Biochemist: Our target is a DUF4189 domain-containing protein from Gordonia, and the binder is a 76-residue minibinder. How does the starting design sit?
Target sequence: MSMKRLIASVGIAAGLITTGAVAPTTPTADAAGTWGAIAWAYNGRAAGGYGSSTPGPAIREAKRRCGPQCGYFTFHDSCGAIAYQFSYGYNERRTRIARVWGYPSHRSARQAARNRLGWVTRVNSVCSWG
Starting binder sequence: MKITKEEFMKLMEENKGFVATVRPNGTVEYSEEFKSMLKRLSKYLSPEQRRKFIEMMERGPSPEDMREFYEKYLKQ

A model of the two together, with the target as the first chain:
């Protein structure tokens, strides 16, 4: 999957546009991203980042959307997904969380996450290319 | 006793996911699949190396991360 000919950046930091004299650590106009990330929290909140040549910018975007205390995972030139199963056991809520990575499409990543739980309350996917 | 690079990479290809149960108090229980993989790998890894393997899996390893782990800790 090649991203070099397409400007598909989401959450590009303002380094190229607003701070041209600064040495930004974020992708500027990099449309050929190879990394994606999903940030996640126990309560079911999840968000993604993608379109970067290194994992850092994708992680930062995912966490910006999810929250600073969210966990995260990454994937390269591929898709990942997260699925949640909320249920009750013995007077407490139980949360089962499946995180998957390295799949060729949104659909395959979501299906893999579902398959690991059997049934899901939520499922989200991200591909490193968008 | 050694696991080959091909065996390790196949195991990782078959295990491109991570399932855990998390309770509100932060208690985590790993899936039986993950525990089984850890048991299989435990004979090749020190306790410290096992922790590093878990950390790698928590973050979603790339193929390169997996190869680097093998070269650093499993190749003898």
């Amino acid at each position: 999957m090649s991203m070099k000919r397409l400007i598909a950046s989401v959450g590009i930091a303002a380094g190229l546009i607003t701070t041209g004299a600064v040495a930004p650590t974020t992708p500027t106009a990099d449309a050929a991203g190879t990394w994606g990330a999903i940030a996640w929290a126990y309560n079911g909140r999840a968000a993604g980042g993608y379109g970067s040549s290194t994992p850092g910018p994708a992680i930062r975007e995912a966490k910006r959307r999810c929250g600073p205390q969210c966990g995260y995972f990454t994937f390269h030139d591929s898709c990942g997904a997260i699925a949640y199963q909320f249920s009750y056991g013995y007077n407490e809520r139980r949360t089962r969380i499946a995180r998957v990575w390295g799949y060729p499409s949104h659909r395959s990543a979501r299906q893999a996450a579902r398959n690991r739980l059997g049934w899901v309350t939520r499922v989200n996917s991200v591909c490193s290319w968008g | 006793m050694k696991i080959t690079k091909e065996e390790f990479m196949k195991l990782m290809e078959e295990n491109k996911g991570f399932v855990a149960t998390v309770r509100p108090n932060g208690t985590v229980e790993y899936s039986e699949e993950f525990k089984s993989m850890l048991k299989r790998l435990s004979k090749y890894l020190s306790p410290e190396q096992r922790r590093k393997f878990i950390e790698m899996m928590e973050r979603g390893p790339s193929p390169e991360d997996m190869r680097e782990f093998y070269e650093k800790y499993l190749k003898q």

Structural biologist: Everything here is computed, not measured: the structures are models, and any effect on binding is a prediction. In the model, the binder's first strand lies along a target strand. Backbone hydrogen bonds link binder K16, F18, A20 and V22 to target W101, R99, I97 and T95 in turn. Binder V19 rests on target A98 and R116, V22 on target Y42, and R23 forms a salt bridge with target E92. The binder's third helix adds M57 against target W101, E58 to target R99, and R59, whose backbone bonds to target T74. P61, just after it, also meets target W101.

Biochemist: This design is the first reference. Begin with G17→D, in the first strand. What does the glycine do?

Structural biologist: G17 only grazes target R99, V100, W101 and R116. The mutation is predicted to destabilize the complex strongly, so the reference stays. D17 does reach target V100 and forms a salt bridge with target R116, while binder E58 loses its salt bridge with target R99. Perhaps a larger, charged side chain is poorly tolerated where there was almost none.

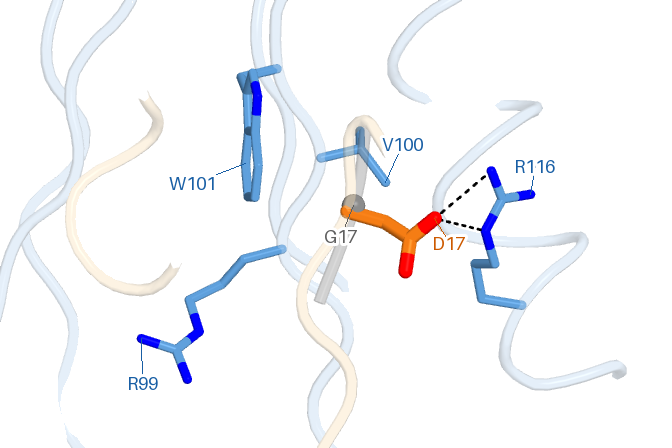
Close-up of G17→D, with the old side chain in gray, the new one in orange and target residues R99, V100, W101 and R116 in blue. In every panel, a dashed line is a polar contact in that particular model; the discussion ignores those that don't recur across predictions.

Biochemist: Next is E33→L, on the second helix, where the glutamate has no lasting contact with the target.

Structural biologist: It is disfavored by the calculation, by a plain margin, and the reference is unchanged. L33 makes no lasting contact either. The one recorded loss is at a distance, the salt bridge between binder E58 and target R99. The contacts don't really explain the result.

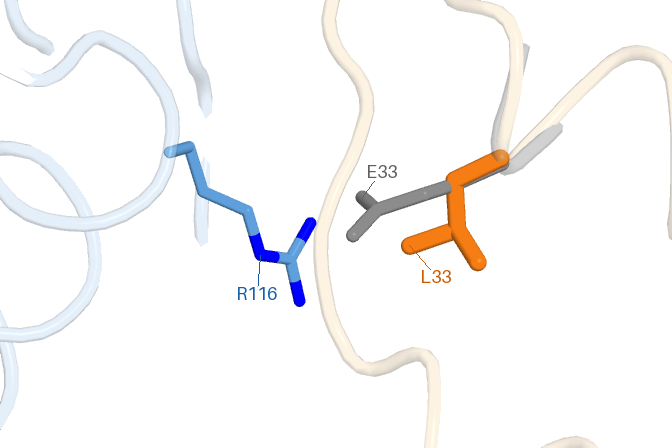
Close-up of E33→L, with target residue R116 drawn.

Biochemist: Now K16→E, in the loop leading into the first strand. K16 lies against target W101, G102 and Y103, shares a backbone pair with W101, and its side chain hydrogen-bonds to the backbone of G102.

Structural biologist: The mutation is expected to reduce affinity greatly, and the reference stays. The model cannot place E16 reliably, so none of those contacts can be counted on. Reversing the charge probably costs the side-chain bond to target G102.

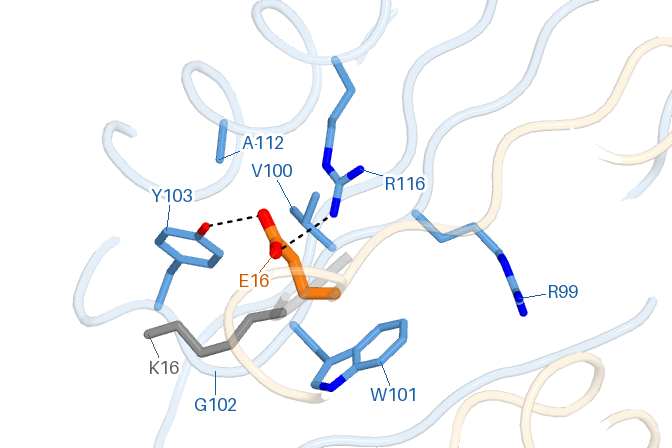
Close-up of K16→E, with target residues R99, V100, W101, G102, Y103, A112 and R116 drawn.

Biochemist: Then E58→N, on the third helix. E58 holds target R99 twice, through a backbone hydrogen bond and a side-chain salt bridge.

Structural biologist: The calculation sees no clear difference, and the reference is kept. N58 retains the backbone bond and replaces the salt bridge with a hydrogen bond to the same arginine. A polar, uncharged side chain seems to serve about as well here.

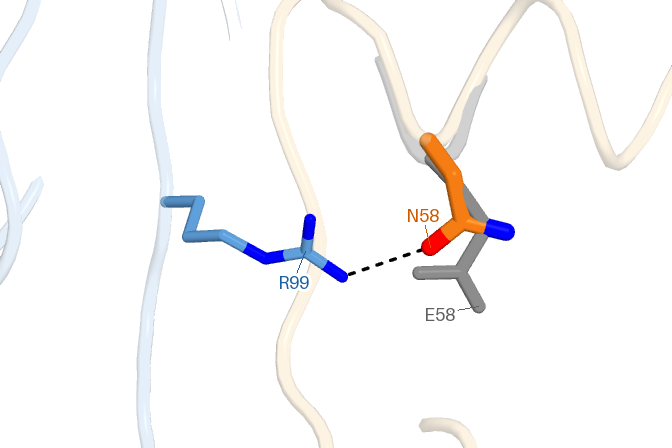
Close-up of E58→N, with target residue R99 drawn.

Biochemist: On to F18→D, in the first strand. The phenylalanine pairs by backbone with target R99 and its ring covers R99 and W101.

Structural biologist: This one is predicted to destabilize the complex, plainly though not drastically, so it is not carried forward. D18 keeps the backbone pair and gains a salt bridge with target R99, but its contact with target W101 is gone, as is binder E58's salt bridge with R99. The likely cost is swapping a nonpolar surface for a charge beside a tryptophan.

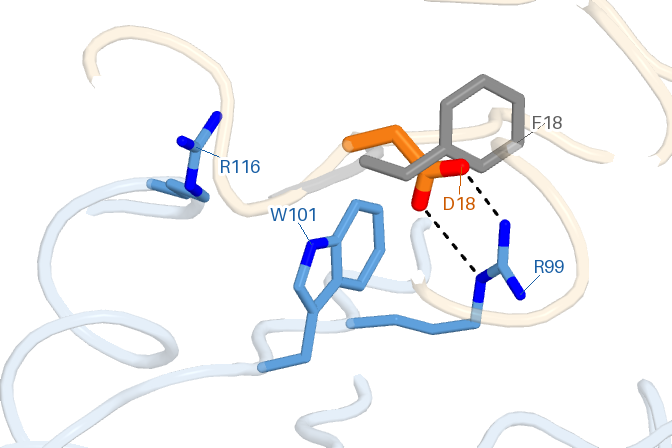
Close-up of F18→D, with target residues R99, W101 and R116 drawn.

Biochemist: Back to position 16 with K16→M. The lysine's contacts are as before: target W101, G102 and Y103, including the side-chain bond to G102's backbone.

Structural biologist: Affinity is expected to fall sharply, and the reference holds. M16 keeps the backbone pair with target W101 and touches G102 and Y103, but the side-chain hydrogen bond is lost. Binder E58 also loses its backbone bond to target R99. Methionine has length without charge, which suggests that length alone is not enough.

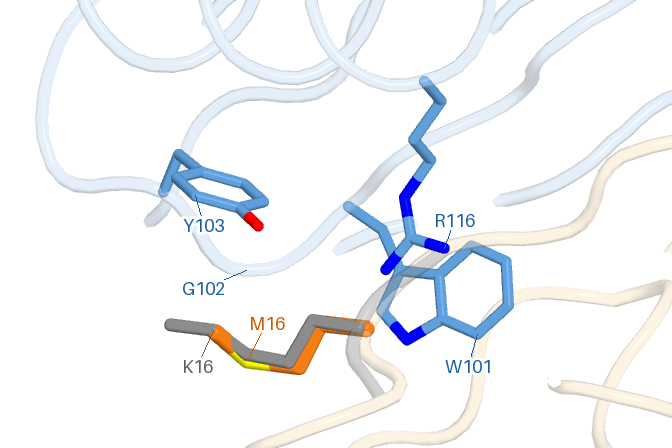
Close-up of K16→M, with target residues W101, G102, Y103 and R116 drawn.

Biochemist: M57→Y, on the third helix, where methionine rests on target W101?

Structural biologist: It comes out level with the reference, which is retained. Y57 still covers target W101, and binder R59 gains a hydrogen bond to target Y72, while E58's salt bridge with target R99 disappears. An aromatic residue seems as acceptable against the tryptophan as a flexible nonpolar one.

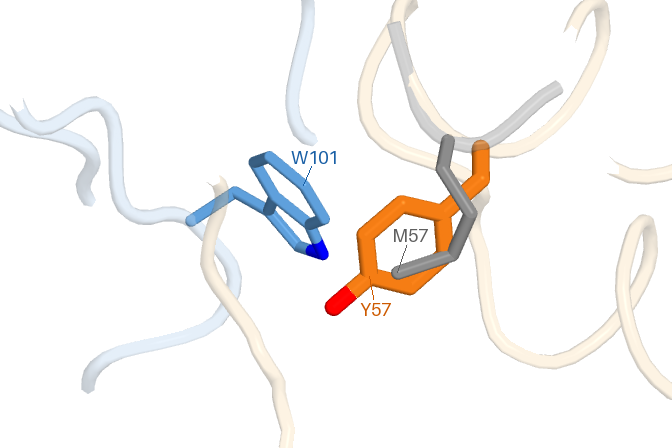
Close-up of M57→Y, with target residue W101 drawn.

Biochemist: G60→A adds a single methyl group in the loop after that helix. The glycine is only lightly in contact with target F73, T74 and W101.

Structural biologist: Small as it is, the mutation is strongly disfavored by the calculation, and the reference remains. A60 presses on target F73 and W101, while binder R59 loses a backbone hydrogen bond to target T74 and E58 its salt bridge with R99. There may simply be no room for the extra bulk.

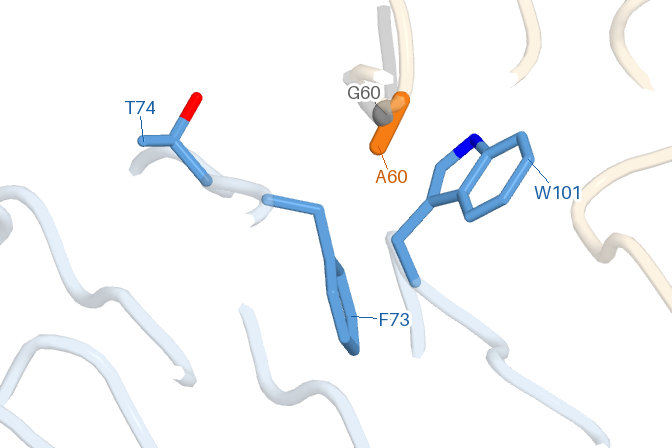
Close-up of G60→A, with target residues F73, T74 and W101 drawn.

Biochemist: N15→D, in the loop before the strand, keeps the size and adds a negative charge. N15 has only faint contact with target W101 and R116.

Structural biologist: It is predicted to destabilize the complex by a large margin, so the reference stands. D15 has no dependable position in the model. With a positive arginine nearby, a new negative charge might have been expected to help, and the contacts don't say why it doesn't.

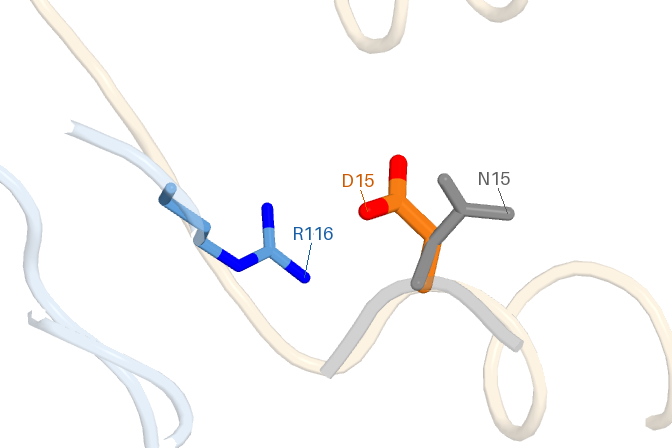
Close-up of N15→D, with target residue R116 drawn.

Biochemist: A20→G, in the middle of the first strand. The alanine pairs by backbone with target I97.

Structural biologist: Affinity is expected to drop, again plainly, and the reference is unchanged. G20 makes the same backbone pair, so that bond cannot account for the difference. The missing methyl group, a small piece of nonpolar surface, is the likelier cause.

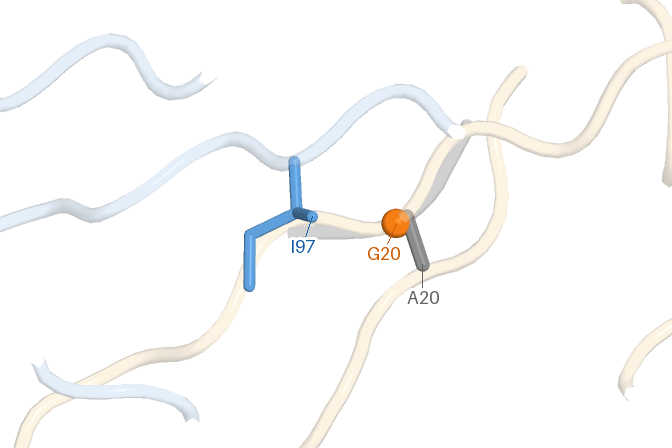
Close-up of A20→G, with target residue I97 drawn.

Biochemist: K35→V, on the second helix, where the lysine has no lasting contact with the target.

Structural biologist: This is predicted to stabilize the complex, a plain gain, and K35→V joins the reference. V35 doesn't touch the target either. The only recorded change at the interface is that binder V19 now also meets target R96, which is thin evidence for a cause.

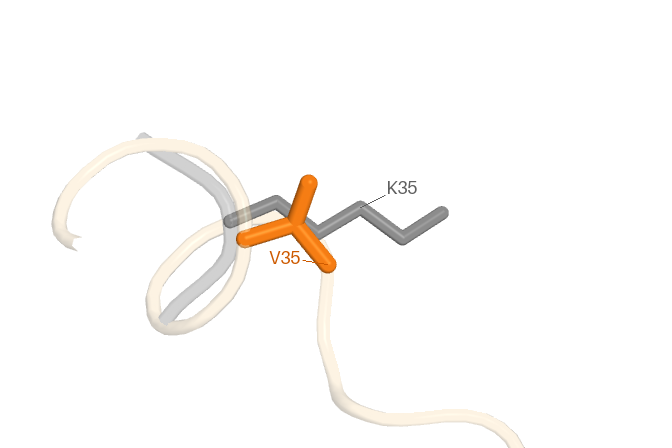
Close-up of K35→V, with no target residue near enough to be drawn.

Biochemist: With V35 in place, D65→Q on the fourth helix. The aspartate has no lasting contact with the target.

Structural biologist: No meaningful change is predicted, and the reference stays with D65. Q65 just reaches target W35, apparently too weak a contact to matter.

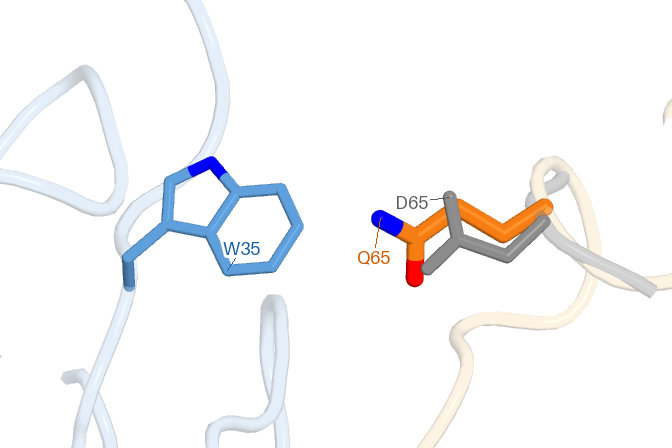
Close-up of D65→Q, with target residue W35 drawn.

Biochemist: Position 18 again, now F18→V. The phenylalanine still pairs with target R99 and covers R99 and W101.

Structural biologist: The mutation is favored by the calculation, plainly so, and the reference now carries V18 with V35. V18 keeps the backbone pair and the contact with target W101. Yet contacts are lost nearby: binder G17's backbone bond to target R116, and V19's touches on target R96 and L117. A smaller nonpolar side chain evidently suffices at W101, but the contacts don't explain why it does better.

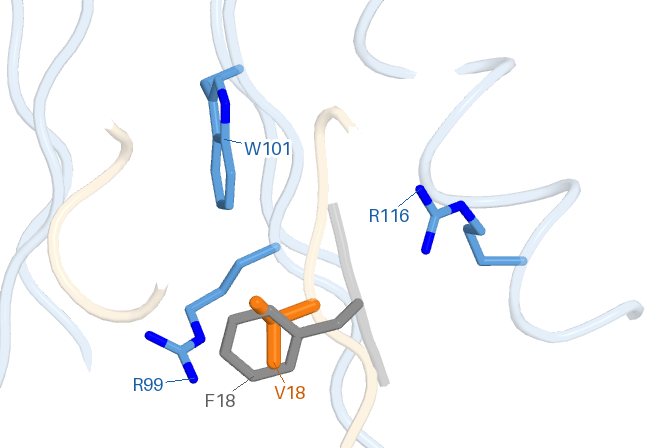
Close-up of F18→V, with target residues R99, W101 and R116 drawn.

Biochemist: K16→R keeps the positive charge. In this reference, K16 pairs with target W101, lies against W101 and Y103, and bonds through its side chain to G102's backbone.

Structural biologist: The two are predicted to be about equal, so K16 is kept. R16 reproduces every one of those contacts, and only binder T21's touch on target R94 is lost. Matching charge probably explains the matching result.

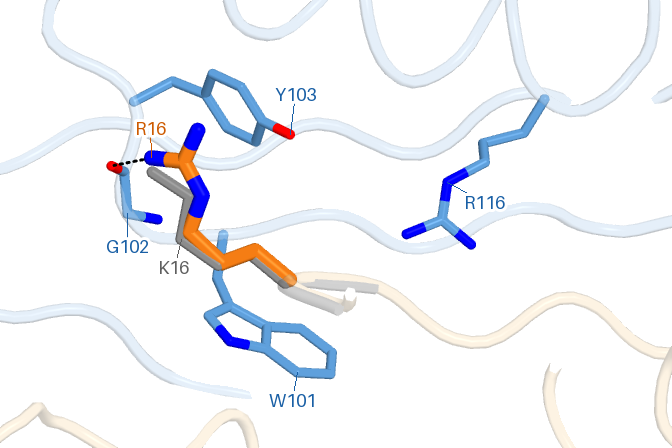
Close-up of K16→R, with target residues W101, G102, Y103 and R116 drawn.

Biochemist: E55→D, on the third helix, shortens an acid that has no lasting contact with the target.

Structural biologist: The calculation is indifferent, and E55 remains in the reference. D55 has no lasting contact either, and the charge is the same.

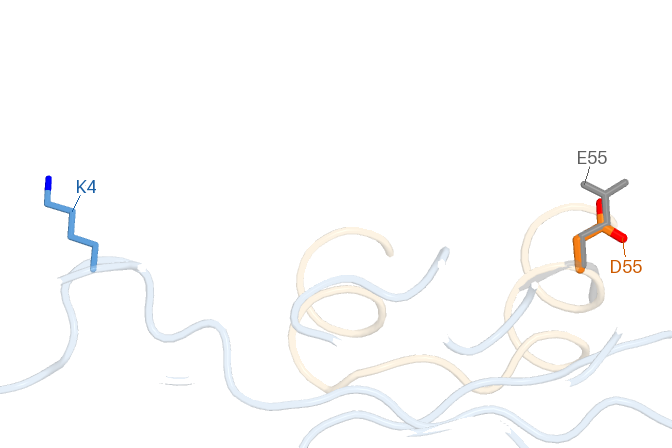
Close-up of E55→D, with target residue K4 drawn.

Biochemist: A20→I, at the strand position where glycine was tried. The alanine's recorded contact is its backbone pair with target I97.

Structural biologist: It is expected to enhance affinity, by a plain step, and I20 enters the reference. The backbone pair remains, and the side chain now covers target W40, Y42 and I97. Binder V18 also regains contact with target R99. The larger nonpolar surface against those residues is the likely reason.

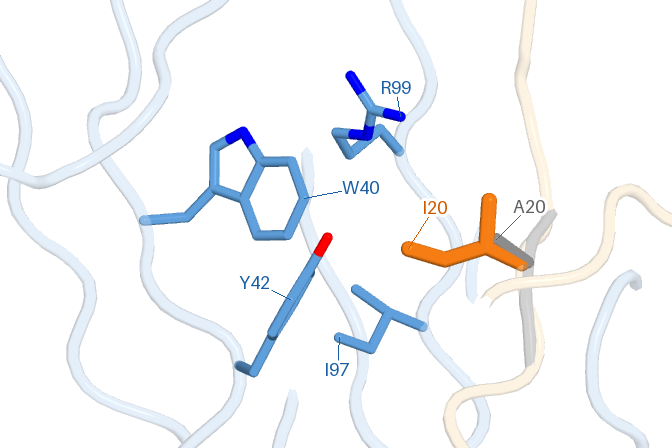
Close-up of A20→I, with target residues W40, Y42, I97 and R99 drawn.

Biochemist: And K16→R once more, on this newer reference, with the lysine's contacts as they were?

Structural biologist: Again there is no real difference, and K16 stays. R16 makes the same contacts with target W101, G102 and Y103, consistent with either positive residue serving here.

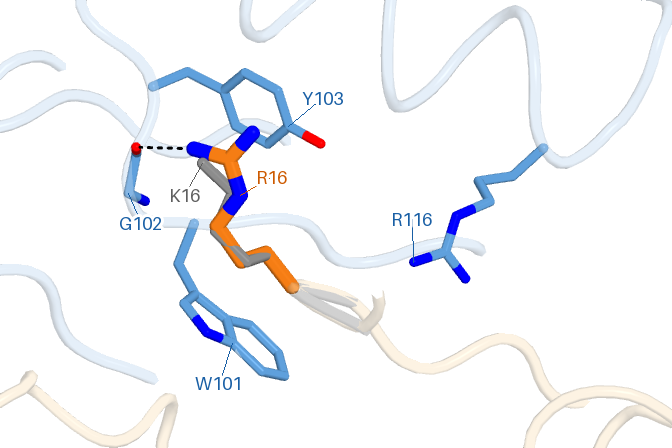
Close-up of K16→R in the newer reference, with target residues W101, G102, Y103 and R116 drawn.

Biochemist: Which design stands best overall?

Structural biologist: The one carrying K35→V, F18→V and A20→I, predicted to be far more stable in complex than the start.
Best design sequence: MKITKEEFMKLMEENKGVVITVRPNGTVEYSEEFVSMLKRLSKYLSPEQRRKFIEMMERGPSPEDMREFYEKYLKQ

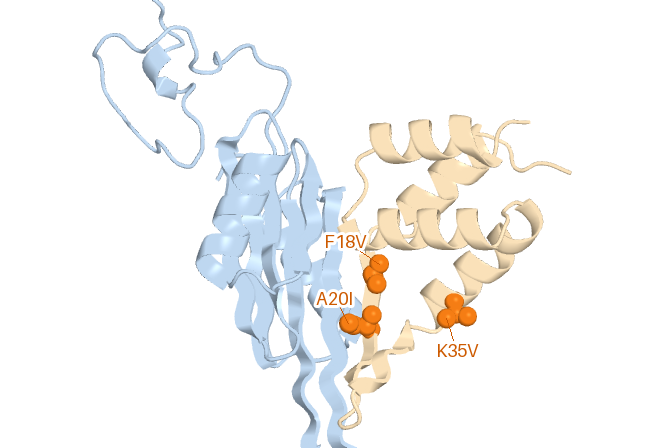
The whole final complex, with the target in pale blue, the binder in pale orange and the side chains that differ from the start as orange spheres.

Biochemist: So what does this target want from a binder?

Structural biologist: The predictions favor a strand paired along target residues 95 to 101, with nonpolar side chains at key points. Position 20 prefers isoleucine to alanine, and alanine to glycine. Position 18 wants a nonpolar residue by target W101, with valine ahead of phenylalanine and aspartate behind both. Position 16 needs a positive charge, from lysine or arginine. At 57, methionine and tyrosine both suit W101, and at 58, glutamate and asparagine both hold R99.

Biochemist: And what should be avoided?

Structural biologist: Acids at 15 to 18, even with target arginines close by: D17 and D18 each gain a salt bridge and still fare worse. The glycines at 17 and 60 are best left alone, though only one replacement was tried at each. Away from the interface no rule emerges, since V35 helps, L33 hurts, and Q65 and D55 change little.